Biochemist: What is the target, and where on it does the binder sit?

Structural biologist: It is a Flavobacterium response regulator, possibly just one domain of it. The site spans an exposed strand, the neighboring helices and the loops between them.

Biochemist: The target sequence is: MEILLIDDDQDDVEIFIDALDQVGENFMICSSVDSISALHQLSFSNKLPDVIFLDINMPRMDGYEFIKEVKNIERLKDLDIILISNPPEELVIPKISHYQKVRYLAKPASYDSLKNSLSRLLDQS

The starting design, a 79-residue minibinder, is: QEREEIERLYEEFSRVFDIQDKIRNGEITREEYKELFSKAIDEAKKIAKEVGSPEAEEYLKVLEIMKDNPMIYYIRRKQ

Predicted starting complex, target first:
Amino acid sequence: MEILLIDDDQDDVEIFIDALDQVGENFMICSSVDSISALHQLSFSNKLPDVIFLDINMPRMDGYEFIKEVKNIERLKDLDIILISNPPEELVIPKISHYQKVRYLAKPASYDSLKNSLSRLLDQS
Amino acid sequence: QEREEIERLYEEFSRVFDIQDKIRNGEITREEYKELFSKAIDEAKKIAKEVGSPEAEEYLKVLEIMKDNPMIYYIRRKQ
């Protein structure tokens, strides 16, 4: 399974990778700190990730705009995207519920909760 | 004609992404990937400058962002 993390905070990326290492052993993980760079690299890539974990708050192109762009590109529209951010689900779901294959994870309060959430999300893939 | 020049830009982008397959397969290190990626972006920038169209100018902006923000690959080892 190939996982792409899009988050401009390198500390968050490192915590996420460490949690993924605890959840499974067969993940190929790559990260991008910039959503515009990630979008263009996906558009021309020969191989696509199996799932994208995506932060909302990023400079230049936020997570909502990234989803909009991805879903407008025929080759990319079926990518599995999980938004992960701080707002409660009730504030986020109305903005994404009309897209297929877009889910939301409110950032868990503890590292153990993060591992449990990732284990559930990825075991169903 | 302009379409032909844009197609050459896309061919150079394709070379950038062949390097991604090499790091995925463990054929090159992160340092080698970073250097090869930077060189491939510089070649794409050279072609975009030669084309000089408004579309090529937009690609130059994107290419700068990509050069400054390459993807980072985390290769897991079981030893």

What kind of evidence do we have?

Structural biologist: All structures and outcomes here are computed, not measured. Each trial makes replacements in the parent, the best design so far, and is compared with it.

Biochemist: What does Phe37Tyr do, in the binder's second helix?

Structural biologist: Predicted binding is essentially unchanged, so the parent stays. Phenylalanine rests against target Gln41, and tyrosine hydrogen-bonds to it instead. Binder Arg24 meanwhile loses a hydrogen bond to the backbone of target Lys47, perhaps offsetting any gain.

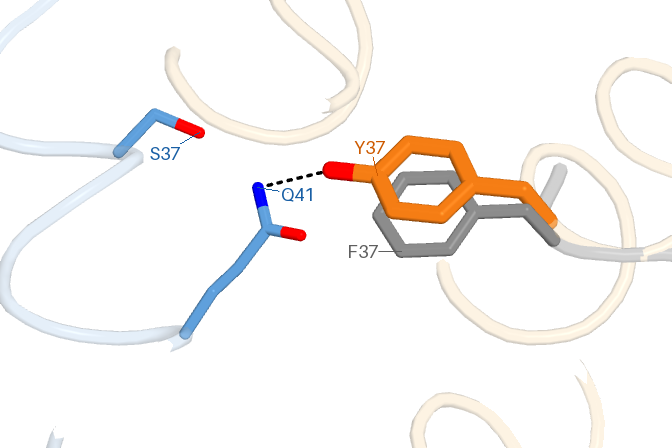
Phe37Tyr near target Ser37 and Gln41, with the old side chain gray, the new one orange and target residues blue. These views use one predicted model apiece and draw its polar contacts as dashes; the text goes by what most predictions agree on, which may be fewer bonds.

Biochemist: And Tyr73Ser, on the binder's strand?

Structural biologist: It is predicted to impair binding and is dropped. The tyrosine ring covers target Cys30, which serine is probably too small and polar to do, though the variant cannot be placed reliably.

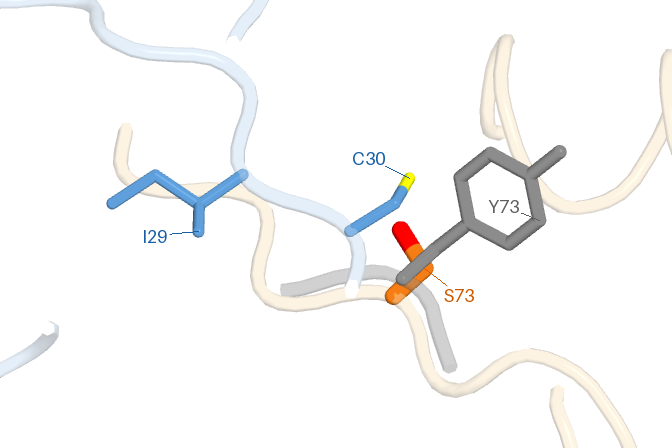
Tyr73Ser with target Ile29 and Cys30.

Biochemist: What about Gln20Met + Ile72Phe, in the first helix and the strand?

Structural biologist: The pair scores below the parent. Binder Gln20 hydrogen-bonds to target Gln41 and Ser45, a role methionine is ill suited to, while binder Ile72 pairs backbone to backbone with target Ser31. The new pose is uncertain, and either replacement could be responsible.

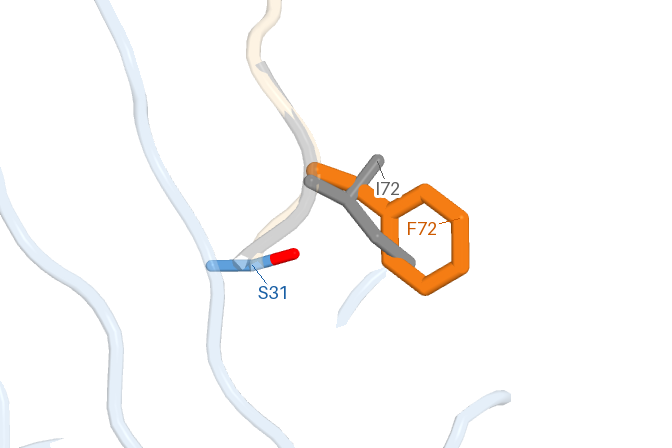
Ile72Phe with target Ser31.

Biochemist: How does Asp21Phe + Ile72Tyr + Arg76His fare?

Structural biologist: It comes out far behind in the prediction, without a dependable pose. In the parent, binder Asp21 grazes target Asn46, Ile72 pairs with the target strand, and loop residue Arg76 forms a salt bridge with target Asp21. Shorter, mostly neutral histidine probably cannot keep that bridge, but its effect is not isolated.

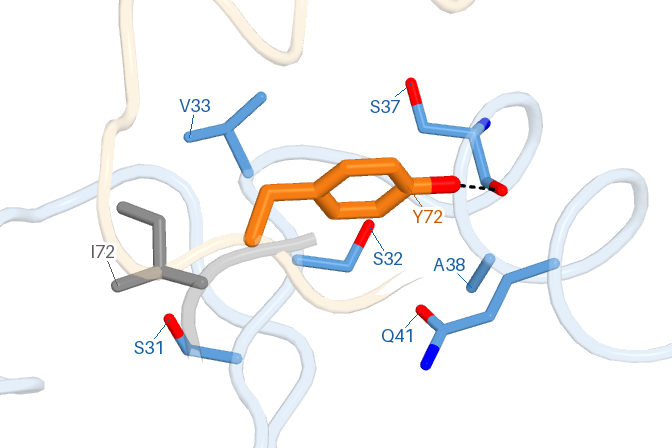
Ile72Tyr with target Ser31, Ser32, Val33, Ser37, Ala38 and Gln41.

Biochemist: And Tyr10His + Phe17Met, both in the first helix?

Structural biologist: They are predicted to improve binding and give a new parent. Both positions still touch target Phe44, and Met17 keeps target Ser45 while giving up Gln41. Binder Arg76 gains a hydrogen bond to the backbone of target Glu25. Smaller side chains may fit better around Phe44, though neither can be credited alone.

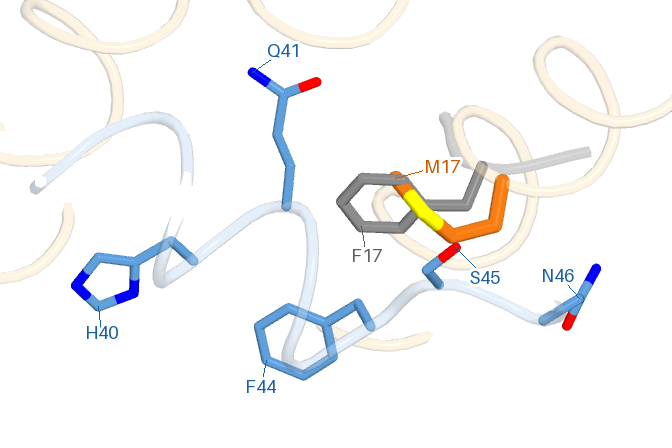
Phe17Met with target His40, Gln41, Phe44, Ser45 and Asn46.

Biochemist: What happens with His10Met + Met66Leu?

Structural biologist: This is computed to be unfavorable, so the parent stands. In the third helix, Leu66 keeps methionine's contacts with target Ser37 and Gln41. Binder Met10, however, loses histidine's contact with target Phe44, and binder Met17 leaves target Ser45, suggesting a looser first helix.

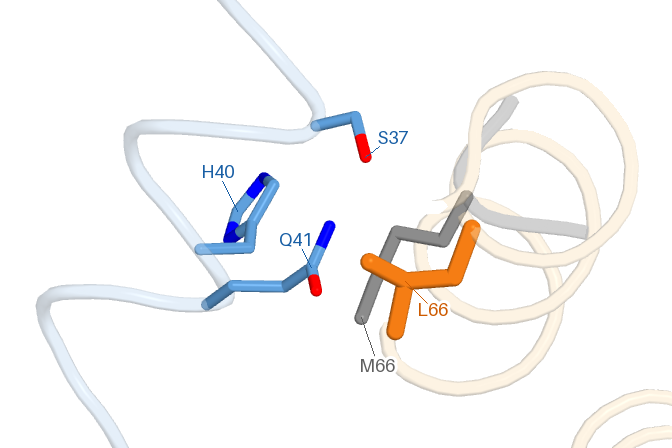
Met66Leu with target Ser37, His40 and Gln41.

Biochemist: What about Val62Glu, also in the third helix?

Structural biologist: It is predicted to destabilize the complex and is not kept. Glutamate still meets target His40, as valine does, but binder Gln20 loses its hydrogen bond to target Ser45, and binder Phe37 leaves target Gln41. Added negative charge may suit this acidic target poorly.

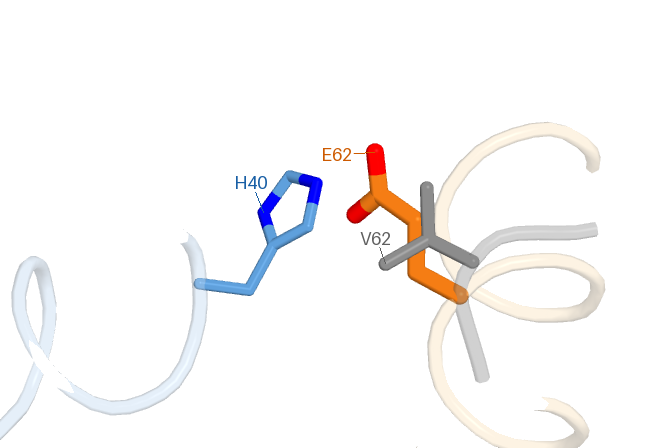
Val62Glu with target His40.

Biochemist: And Asp18Gln + Phe37Asn?

Structural biologist: The variant scores below the parent. In the first helix, Asp18 hydrogen-bonds to target Asn46, while binder Phe37 leans on target Gln41. Neither new side chain holds a lasting target contact, so either loss could matter.

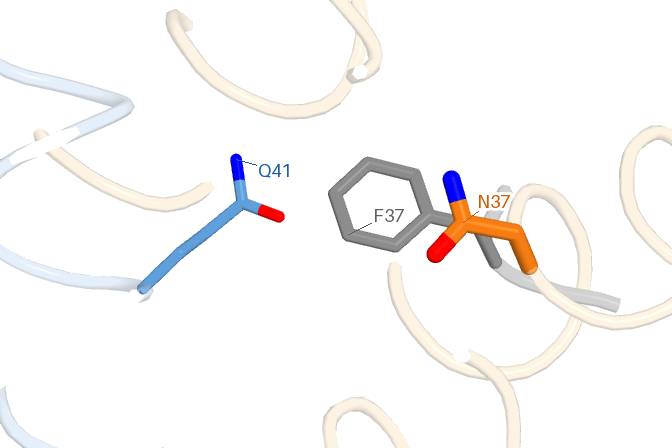
Phe37Asn with target Gln41.

Biochemist: How about Val62Ile + Ile72Leu + Tyr74Lys?

Structural biologist: The set is predicted to impair binding and is discarded. Binder Ile62 retains target His40, and Leu72 retains the strand pairing. Binder Lys74 keeps target Ile17 and the backbone bond to Ile29, but loses tyrosine's side-chain contact with Ile29 and hydrogen bonds to target Gln10 and Ser31. That is a plausible cause, though not an isolated one.

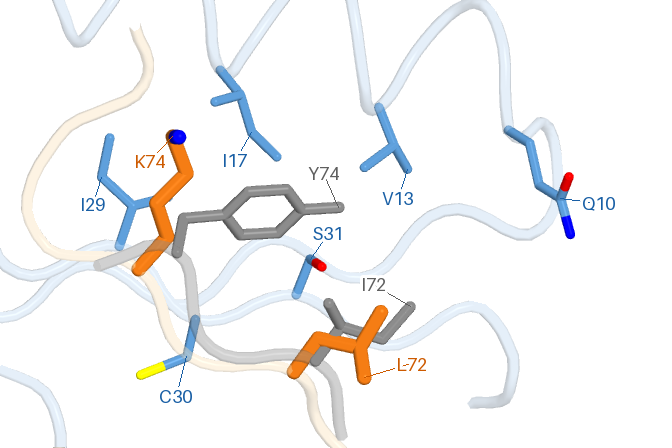
Tyr74Lys and Ile72Leu with target Gln10, Val13, Ile17, Ile29, Cys30 and Ser31.

Biochemist: What does Ile75Pro do, in the loop just past the strand?

Structural biologist: It comes out ahead in the prediction and becomes the parent. Neither side chain touches the target consistently. Binder Ile65 gains target Arg60, but binder Arg76 loses hydrogen bonds to the target backbone, so contacts do not explain the result. Proline may stiffen the loop in a useful shape.

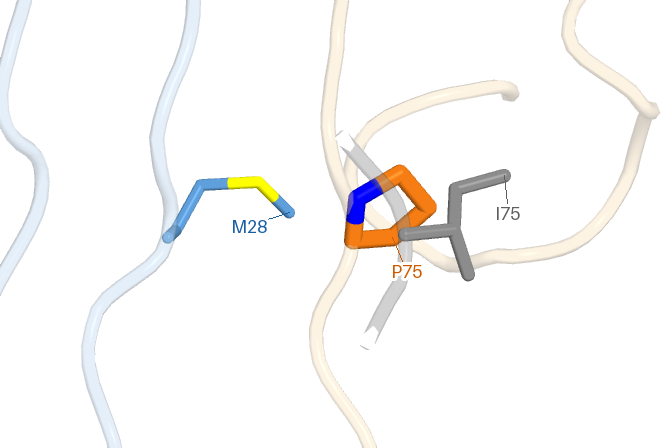
Ile75Pro with target Met28.

Biochemist: And Phe13Ile + Ile65Thr + Met71Ile?

Structural biologist: Together they are predicted to stabilize the complex greatly, and all carry forward. In the first helix, Ile13 keeps target Phe44, which binder Tyr59 now also reaches. In the third, Thr65 keeps target Ile36, trades Arg60 for Ser37 and His40, and hydrogen-bonds to Ser37 through its backbone. Just before the strand, Ile71 exchanges target Leu4 and Ala38 for Cys30 and adds a backbone hydrogen bond to Gln41. Compact, branched side chains may let the binder settle closer, but the credit is shared.

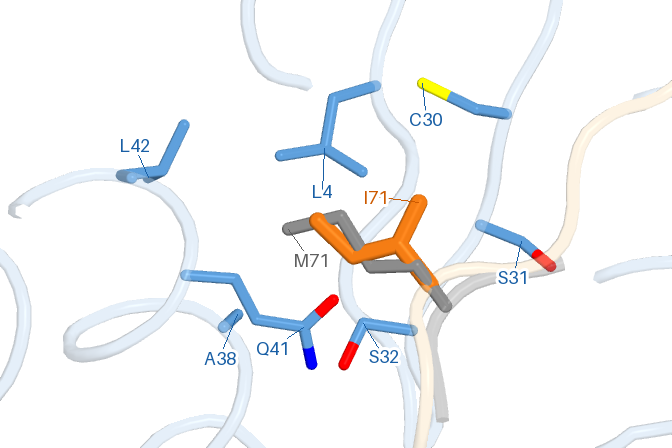
Met71Ile with target Leu4, Cys30, Ser31, Ser32, Ala38, Gln41 and Leu42.

Biochemist: What about Ile13Thr + Ile72Leu?

Structural biologist: This scores far below the parent. Binder Thr13 still touches target Phe44, and Leu72 still pairs with target Ser31. Binder Gln20 switches its hydrogen bond from target Gln41 to Ser45, which hardly explains so large a drop. Threonine offers less nonpolar surface and leucine favors strands less, so both may contribute.

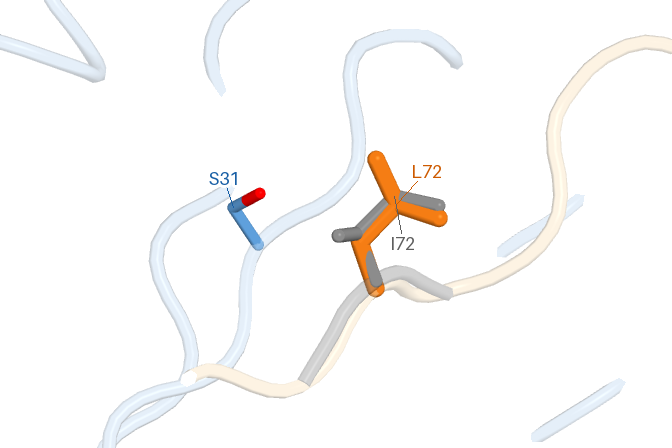
Ile72Leu with target Ser31.

Biochemist: And Val62Lys?

Structural biologist: It scores about level with the parent, which stays. Lysine keeps target His40 and extends to Phe44, with no net predicted gain. The contrast with glutamate suggests this position tolerates positive charge better than negative.

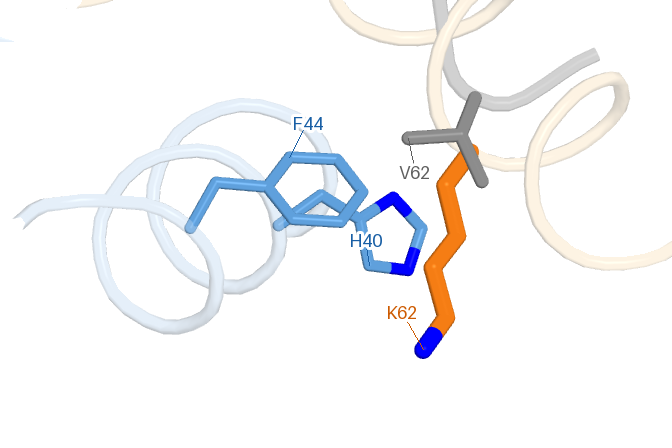
Val62Lys with target His40 and Phe44.

Biochemist: What happens with Tyr73Asp?

Structural biologist: It is computed to be strongly unfavorable and is dropped. Aspartate still touches target Cys30, but binder Arg24 loses target Lys47, and binder Gln20 loses its bond to target Gln41. As with serine, a small polar group seems a poor substitute for the ring.

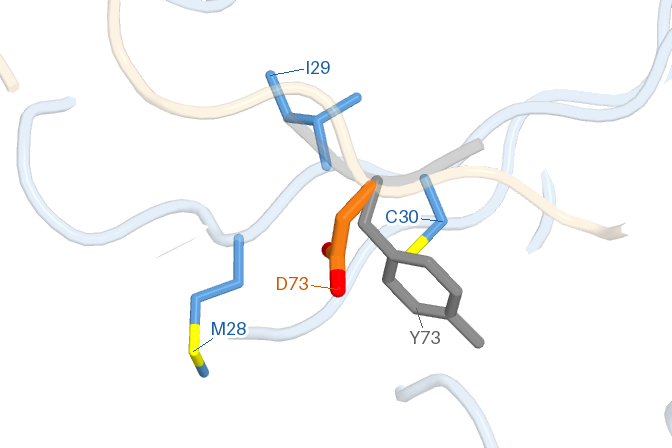
Tyr73Asp with target Met28, Ile29 and Cys30.

Biochemist: How does Met17His + Arg24Trp fare, in the first helix?

Structural biologist: It falls far behind the parent in the prediction. Binder His17 hydrogen-bonds to the backbone of target Phe44 but leaves Ser45. Binder Trp24 reaches target Met28 and Cys30 and hydrogen-bonds to Glu2, yet forfeits arginine's salt bridge with Glu2 and bond to the Lys47 backbone. The lost charge may matter, though both replacements are suspects.

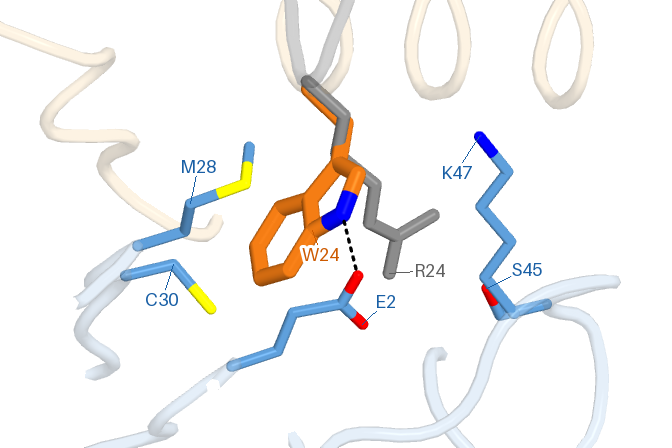
Arg24Trp with target Glu2, Met28, Cys30, Ser45 and Lys47.

Biochemist: And His10Leu + Tyr73Phe?

Structural biologist: The pair is predicted to improve binding and forms the new parent. Binder His10 has no stable target contact by now, whereas leucine brushes target Phe44. Binder Phe73 stays against target Cys30, suggesting the ring matters more than the hydroxyl. Binder Met17 also regains target Gln41. Which replacement helps is unresolved.

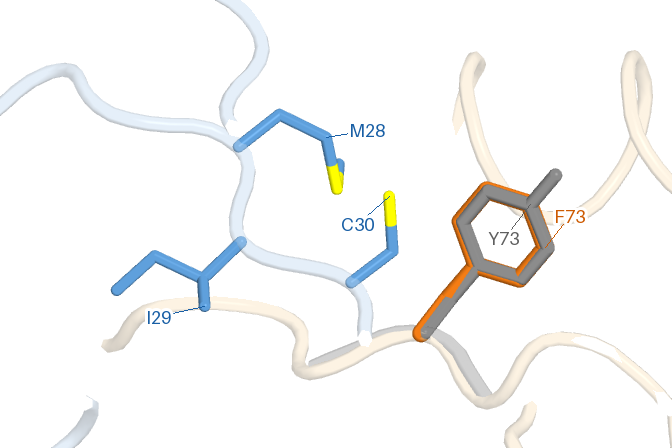
Tyr73Phe with target Met28, Ile29 and Cys30.

Biochemist: What about Phe37Ser + Met66Asn?

Structural biologist: They are predicted to destabilize the complex severely, and the parent stays. Binder Phe37 only skims target Gln41, while binder Met66 lies against target His40 and Gln41. Small polar groups might weaken both the interface and the binder's core, but the pose is too uncertain to tell.

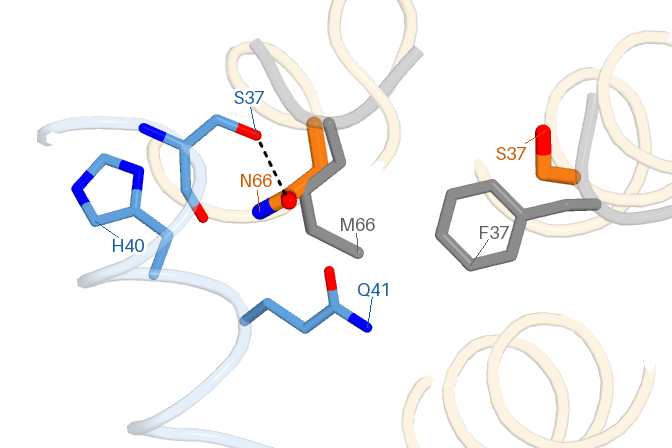
Met66Asn and Phe37Ser with target Ser37, His40 and Gln41.

Biochemist: And Tyr74Glu?

Structural biologist: It scores far below the parent, with no trustworthy placement. Tyrosine lies across target Ile17, Ile29, Cys30 and Ser31 and hydrogen-bonds to Ser31. As with lysine, the likely cost is replacing a broad ring with a charged group on a largely nonpolar patch.

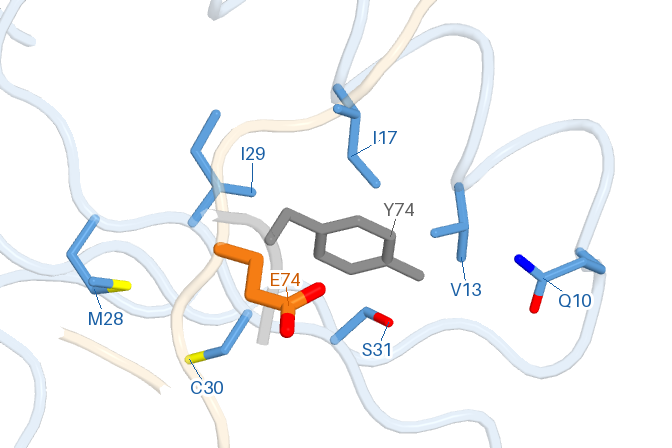
Tyr74Glu, laid onto the earlier design's pose, with target Gln10, Val13, Ile17, Met28, Ile29, Cys30 and Ser31.

Biochemist: Which design is best overall?

Structural biologist: The parent from the His10Leu + Tyr73Phe trial, predicted to bind far better than the start, with a confidently modelled interface. Relative to the start, it carries Tyr10Leu + Phe13Ile + Phe17Met + Ile65Thr + Met71Ile + Tyr73Phe + Ile75Pro.

Its sequence is: QEREEIERLLEEISRVMDIQDKIRNGEITREEYKELFSKAIDEAKKIAKEVGSPEAEEYLKVLETMKDNPIIFYPRRKQ

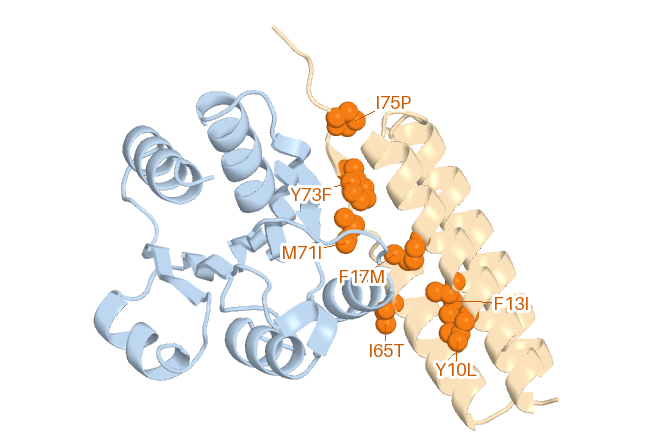
The final complex, with the target pale blue, the binder pale orange and side chains that differ from the start as orange spheres.

Biochemist: So what does this target want from a binder?

Structural biologist: The predictions favor a binder strand whose positions 72 and 74 pair with the backbone of target Ser31 and Ile29. That strand does best with isoleucine at 72, an aromatic ring at 73 over target Cys30, and tyrosine at 74, followed by proline.

Along the target helix, they favor medium-sized nonpolar side chains at binder 13 and 17 around target Phe44, with Thr65, Met66 and Ile71 meeting the stretch from target Ser37 to Gln41. Binder Arg24 and Arg76 supply salt bridges to target Glu2 and Asp21, while binder Asp18 and Gln20 hydrogen-bond to target Asn46 and Gln41. Much of this rests on combined replacements.

The clearest things the predictions disfavor are small polar residues at binder 73 and negative charge at 62, 73 or 74. Less certainly, they argue against losing either arginine or putting small polar residues at 37 and 66.